# Side-chain swaps in a minibinder against pyridoxamine 5'-phosphate oxidase

The starting design is a 94-residue minibinder modelled with its four strands against pyridoxamine 5'-phosphate oxidase from Gammaproteobacteria. All structures and binding outcomes here are computed, not measured.

Target: MKVLRSSSWKEREIFSFLNSIEVPMRIAANADNCPLICSIWFKFDQGSQIIMGATQGSSRLSQILQKTSKCAFEISTNNTPYRGVRGQAQVTLGKDNAKETLQVLIDRYLGDTNNDLANWLMNRADKEVLIELRPDWISSWDYSSRM

Starting design: SELLLDIVEFVINKFRAFDDDAELEVEIDEGENAALITMDDANGQVLIFVLIEDGELRIEFGSYIKNEDFAEEIVEEVREKYQKKVEEEDEENS

Backbone model:
Amino acid sequence: MKVLRSSSWKEREIFSFLNSIEVPMRIAANADNCPLICSIWFKFDQGSQIIMGATQGSSRLSQILQKTSKCAFEISTNNTPYRGVRGQAQVTLGKDNAKETLQVLIDRYLGDTNNDLANWLMNRADKEVLIELRPDWISSWDYSSRM
Amino acid sequence: SELLLDIVEFVINKFRAFDDDAELEVEIDEGENAALITMDDANGQVLIFVLIEDGELRIEFGSYIKNEDFAEEIVEEVREKYQKKVEEEDEENS
């Protein structure tokens, strides 16, 4: 993974952040008039260095990503200390393991406190598409020493 | 159901009163009588899930954001305003 020289963190710290952080990823994709920004749940596969998410196949994000193979992304803390990562990636859509990936994302973000929502999402899993981001570059910021 | 749509509108209005410029995503499933409303703003993400089933109003919220108190307040307001109406509508249709 290409880590920019301006990054606050090196690769190991970025991987640790991606594996531990549980806030949604913001993904920016070029629509016809203006980029669309969406929040999606993600998990990071360190072995392949792929950031994985899921969306409904009929979603506007899915429709945009069928027409464009590049996106920007950002994952950051919502509270102090403010820190995060951002980058640009090649993006592909797929169906292989989309249901299994959706289940992992549900467990990661909802745990056991949103059972009705989890069941509803899994009942719709046949319509899910897998979003795979392969970063062209990644950078980080960390304001912990200033806060 | 019309009652589901009324609840969705109520939640949207609460979200808009909180942050008029927030990005909202609304997904309504009339077949399952369920809806998911998501707000993204500078403070984080709020999800409200509404399900009406067998005369029961079931409502949940997402919790990985600093807007947790706001989400809980909305859930309480929805229960207070609509729970009896959901029960009454089911009795009329049974």
């Amino acid at each position: 993974m290409k880590v920019l020289r301006s990054s606050s963190w090196k690769e190991r710290e970025i991987f640790s952040f991606l594996n531990s952080i549980e806030v949604p990823m913001r993904i920016a994709a070029n629509a016809d008039n203006c980029p669309l920004i969406c929040s999606i749940w993600f998990k990071f596969d360190q072995g392949s260095q792929i950031i994985m998410g899921a969306t409904q196949g009929s979603s506007r994000l899915s429709q945009i990503l069928q027409k464009t193979s590049k996106c920007a992304f950002e994952i950051s803390t919502n509270n102090t200390p403010y820190r995060g990562v951002r980058g640009q990636a090649q993006v592909t859509l797929g169906k292989d393991n989309a249901k299994e990936t959706l289940q992992v994302l549900i467990d990661r973000y909802l745990g056991d406190t949103n059972n009705d929502l989890a069941n509803w999402l899994m009942n719709r899993a046949d319509k899910e598409v897998l979003i795979e981001l392969r970063p062209d570059w990644i950078s980080s910021w960390d304001y912990s020493s200033r806060m | 159901s019309e009652l589901l749509l009324d609840i969705v509108e109520f939640v949207i209005n609460k979200f808009r009163a909180f942050d008029d410029d927030a990005e909202l995503e609304v997904e309504i499933d009339e077949g399952e009588n369920a809806a998911l409303i998501t707000m993204d703003d500078a403070n984080g993400q709020v999800l409200i899930f509404v399900l009406i089933e067998d005369g029961e109003l079931r409502i949940e919220f997402g919790s990985y954001i600093k807007n947790e108190d706001f989400a809980e307040e909305i859930v309480e307001e929805v229960r207070e305003k609509y729970q009896k109406k959901v029960e009454e509508e089911d009795e009329e249709n049974s």

Binder L36 and F49 rest against target L117 and W120, binder R58 and E60 meet target D116, and binder Y64 lies against target P24, W41 and Y109. Each candidate is compared with the parent sequence, the best design so far. Residues belong to the binder unless marked as the target's.

## A to L at position 34, L to D at 51, R to K at 58

Q: On the strands, A34 touches target W120, while L51 touches target D116 and R58 salt-bridges it. True or false: this candidate is predicted to bind less tightly than the parent sequence.

A: True, far less tightly, with no reliable pose. Crowding target W120 or placing an acid beside target D116 could be responsible.

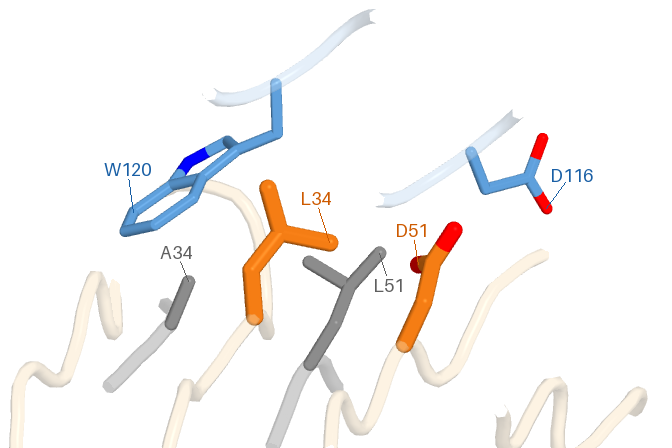
Swaps at 34 and 51 near target D116 and W120, with old side chains gray, new ones orange and target residues blue. The close-ups each come from a single predicted structure, whose polar contacts are dashed; a bond that most other predictions lack is treated as absent in the text.

## E to R at position 32, N to Q at 43

Q: In the loops, E32 leans on target W120 and N43 grazes target N78. Could these swaps boost affinity?

A: No, predicted binding falls. R32 only brushes target W120, and Q43 skims target R26 and N78. D29 loses its hydrogen bond to target W120, so a looser hold on that ring may contribute.

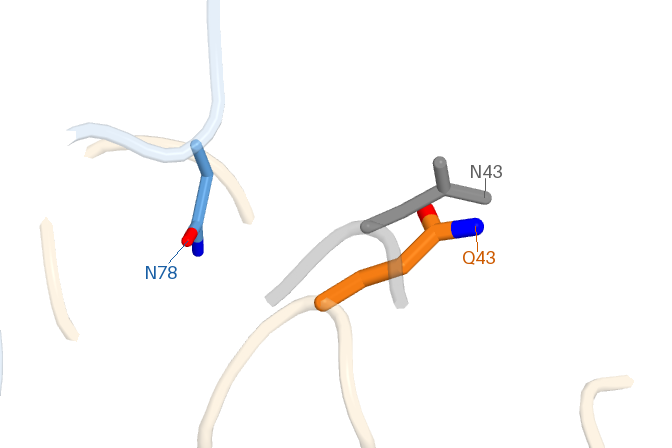
N to Q at position 43 beside target N78.

## D to H at position 40, E to A at 60, K to N at 66

Q: Strand residue D40 hydrogen-bonds to target S39, strand residue E60 bonds to the backbone of target N115, D116 and L117, and loop residue K66 touches target N79. How should this candidate rank?

A: Far below the parent sequence in predicted binding, without a dependable pose. Alanine cannot make E60's side-chain bonds, one plausible cause.

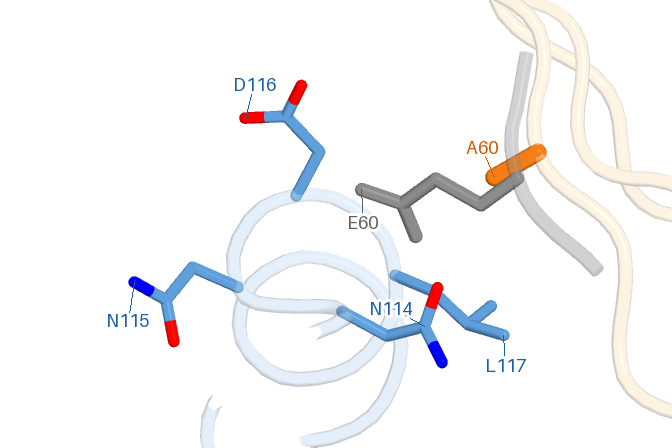
E to A at position 60 near target N114 through L117.

## D to T at position 40, L to R at 47

Q: D40 bonds to target S39, and L47, on the third strand, grazes target W41. Does binding get worse or better?

A: Much worse, most likely, and no convincing pose emerges. Threonine may not replace the acid's bonding, or arginine may suit the aromatic neighbour poorly.

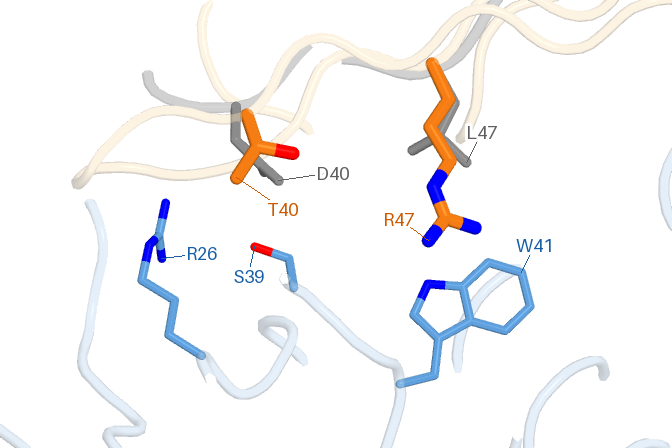
Swaps at 40 and 47, overlaid on the parent's pose, near target R26, S39 and W41.

## E to D at position 27, Q to R at 45, K to E at 66

Q: On the strands, E27 touches target W120 and salt-bridges target R124, while Q45 brushes target P24, S39 and W41. K66 touches target N79. Should I worry about these swaps?

A: Yes, binding is predicted to worsen. The pose shifts, D27 pairs with target K127 instead, R45 skims target S39 and T55, and E66 bonds to target N79. The shorter acid may favor a poorer placement.

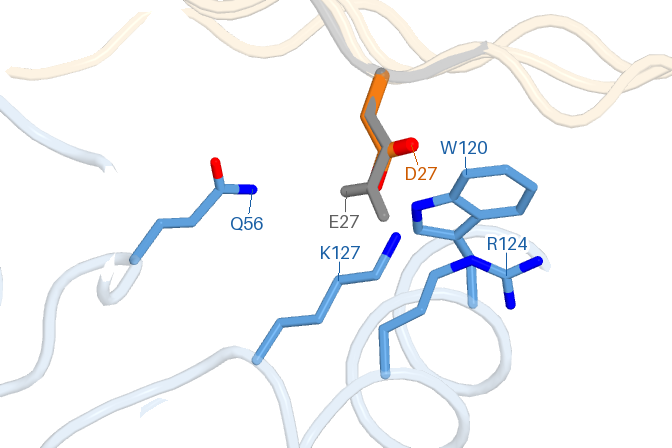
E to D at position 27, with the old binder overlaid on the new pose, near target W120, R124 and K127.

## F to S at position 61, G to A at 62

Q: On the fourth strand, F61's backbone bonds to target N114, which G62 grazes. True or false: predicted binding weakens.

A: False; it strengthens greatly, and this candidate becomes the parent sequence. S61 keeps the backbone bond and A62 brushes target L110 and N114. Y64 gains a bond to target Y109's backbone, and Q45 settles against target P24. The pair may seat this edge better, though neither swap is tested alone.

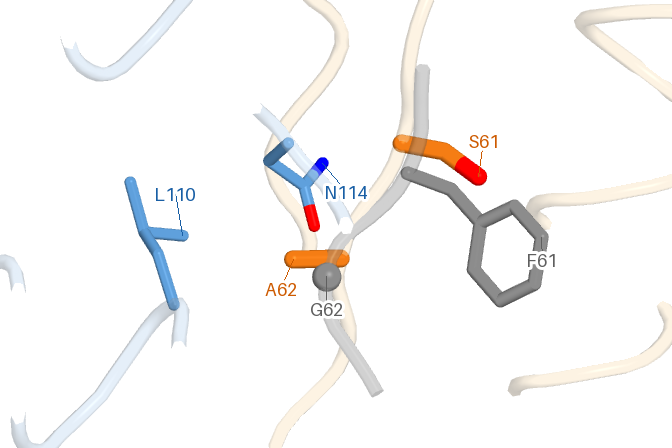
Swaps at 61 and 62 beside target L110 and N114.

## L to N at position 51, Y to I at 64

Q: L51 touches target D116. Loop residue Y64 rests on target P24 and Y109, bonding to the latter's backbone. Could these swaps tighten binding?

A: No, they likely reduce it. N51 makes no lasting contact. I64 touches target W41 and Y109 but loses target P24 and the bond, suggesting that a ring fits better.

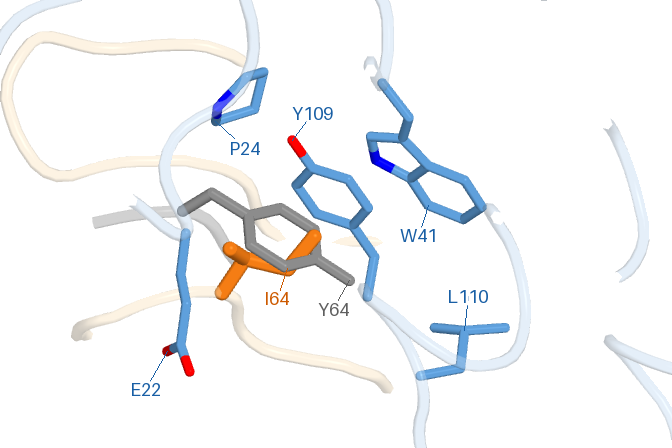
Y to I at position 64 among target P24, W41 and Y109.

## F to N at position 49, A to P at 62

Q: Strand residue F49 lies against target D116, L117 and W120, while A62 skims target L110 and N114. Where does this candidate rank?

A: Far below the parent sequence in predicted binding, with no trustworthy pose. Asparagine gives up hydrophobic surface, and proline may distort the strand.

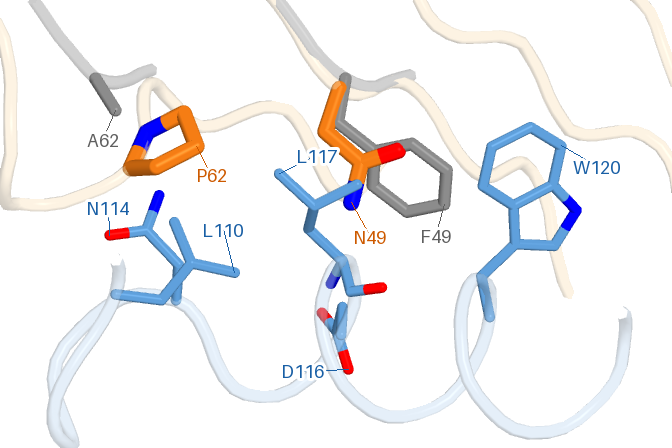
Swaps at 49 and 62, overlaid on the parent's pose, near target L110, N114, D116, L117 and W120.

## E to T at position 25, R to Y at 58

Q: E25, on the first strand, has no stable contact, while R58 salt-bridges target D116. Is binding better or worse afterward?

A: Much worse, most likely. T25 remains unengaged, Y58 only grazes target D116, and D29 leaves target W120. The lost charge pair is the likeliest cause.

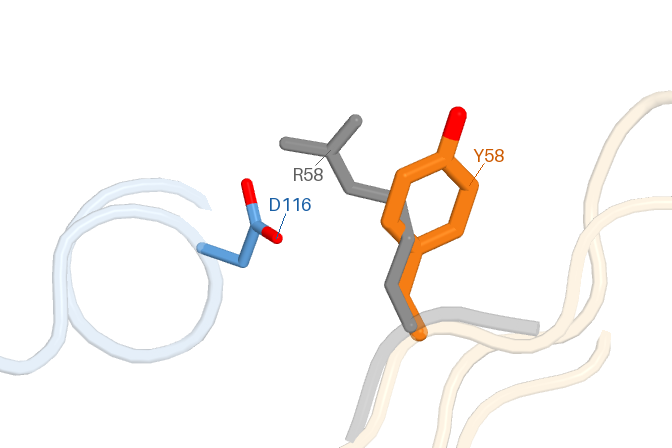
R to Y at position 58 beside target D116.

## A to K at position 42, L to K at 51, E to Q at 60

Q: Loop residue A42's backbone bonds to target R26, L51 touches target D116, and E60 bonds to the backbone of target D116 and L117. Might these swaps wreck binding?

A: Yes, a large drop is predicted. Neither lysine holds a contact. Q60 bonds to target N115 and target L117's backbone but loses target D116. A neutral amide may grip this helix's start less well.

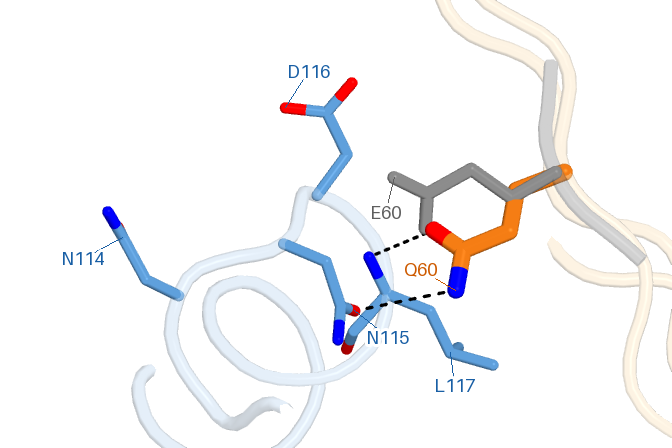
E to Q at position 60 near target N114 through L117.

## D to Y at position 21, E to Q at 23, N to D at 43

Q: Loop residue D21 and strand residue E23 lack steady contacts, while N43's backbone bonds to target N78. True or false: this candidate is predicted to bind less tightly.

A: False; it is predicted to bind more tightly and becomes the parent sequence. Y21 stays unengaged, Q23 bonds to target I37's backbone, and D43 merely brushes target R26 and N78. D40, Q45 and L47 gain packing on target C38, S39 and W41 respectively, which may explain the gain.

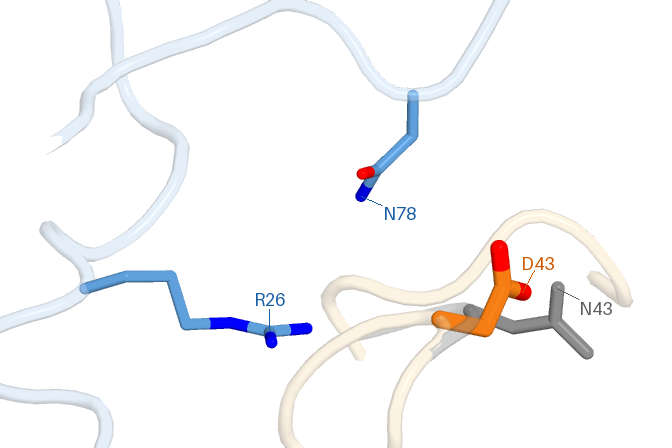
N to D at position 43 near target R26 and N78.

## D to I at position 40, E to Q at 60

Q: D40 bonds to target S39's side chain and backbone, and E60 to the backbone of target N115 through L117. Could these swaps raise affinity?

A: No, predicted binding drops sharply. I40 touches target S39 without bonding, Q60 again loses target D116, and S61's bond to target N114 disappears. Both polar anchors appear weakened.

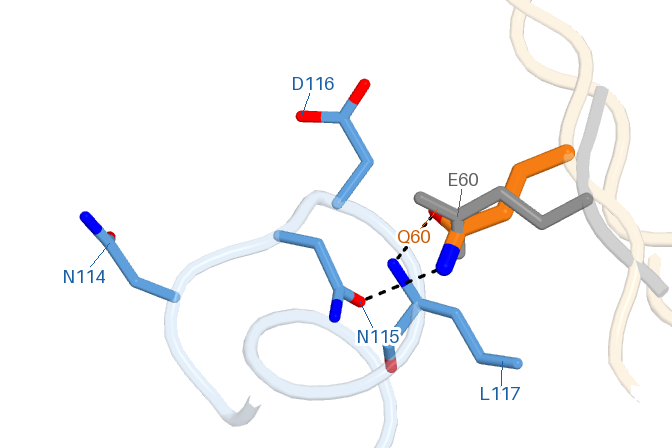
E to Q at position 60 beside target N114 through L117.

## D to G at position 41, Q to H at 45, E to L at 60

Q: Strand residue D41's backbone bonds to target R26. Q45 touches target P24 and bonds to target S39's backbone, while E60 holds target N115 through L117. How does this candidate rank?

A: Far below the parent sequence in predicted binding. G41 disengages, H45 packs without bonding, and L60 simply rests on target L117. Packing apparently cannot replace these hydrogen bonds.

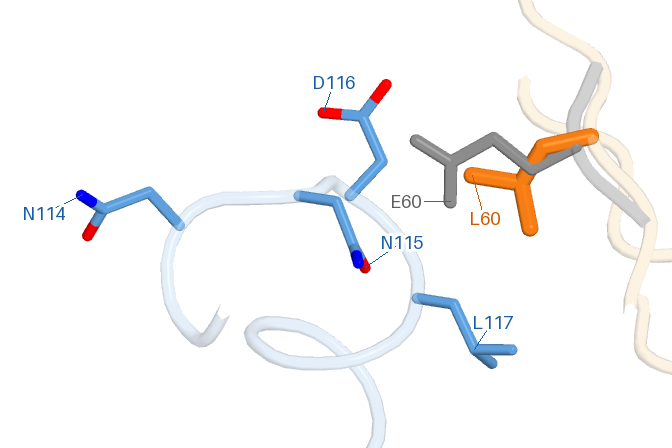
E to L at position 60 near target N114 through L117.

## D to N at position 40, I to Y at 65

Q: D40 bonds to target S39, and loop residue I65 grazes target N78. Does binding improve or worsen?

A: It most likely worsens. Y65 gains packing on target V23, T77 and N78, but N40 only skims target S39, and Y64 and K66 lose bonds to target N78 and Y82. Those losses probably outweigh the packing.

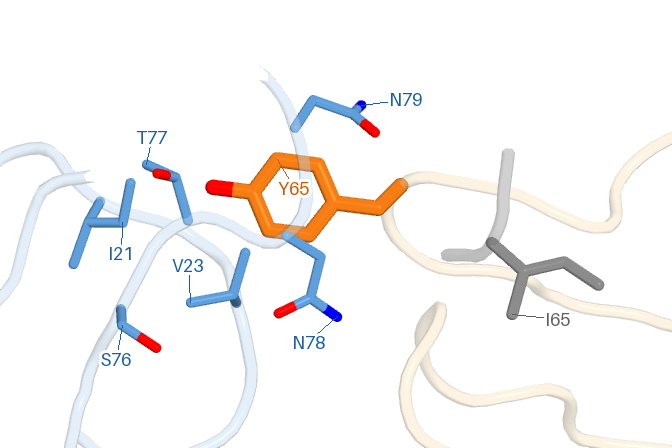
I to Y at position 65, with the old binder overlaid on the new pose, near target V23, T77 and N78.

## Y to W at position 64, I to V at 65

Q: Y64 rests on target P24 and Y109 and bonds to target N78 and Y109, while I65 grazes target N78. Should these swaps worry me?

A: No, predicted binding stays about level, and the parent sequence is kept. W64 loses the bond to target Y109 but adds packing on target W41, perhaps compensating. V65 still skims target N78.

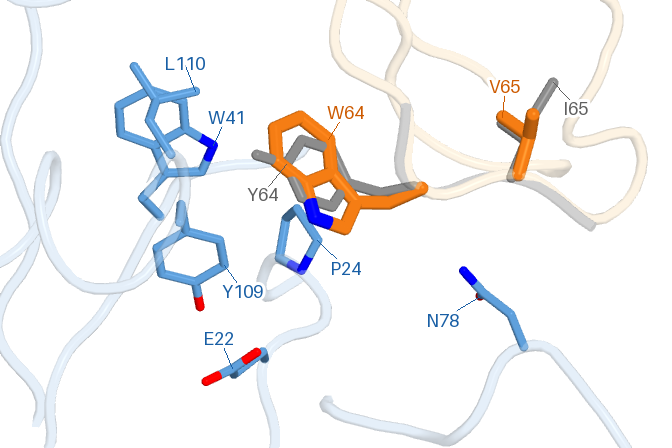
Swaps at 64 and 65 near target P24, W41, N78 and Y109.

## What this target wants

The best design carries Y21, Q23, D43, S61 and A62. It has a confidently modelled interface and far better predicted binding than the start.

Final design: SELLLDIVEFVINKFRAFDDYAQLEVEIDEGENAALITMDDADGQVLIFVLIEDGELRIESASYIKNEDFAEEIVEEVREKYQKKVEEEDEENS

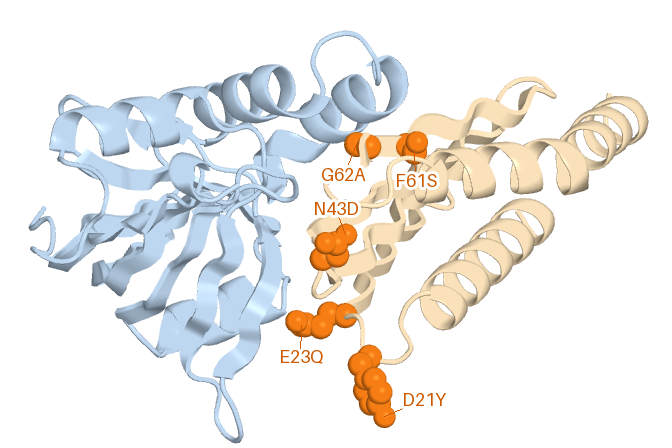
The final complex, with target pale blue, binder pale orange and changed side chains as orange spheres.

Because swaps come in groups, individual preferences are inferences. The predictions favor hydrophobic side chains at 36 and 49 against target L117 and W120, arginine at 58 for target D116, and glutamate at 27 for target R124. They favor aspartate at 40 for target S39, and glutamate at 60 for the backbone of target N115 through L117, despite the nearby like charge on target D116.

They also favor small residues at 61 and 62, an aromatic ring at 64, and glutamines at 23 and 45 reaching the target's backbone. They argue against replacing the acids at 40 and 60, removing the charge at 58, or pairing a polar 49 with proline at 62.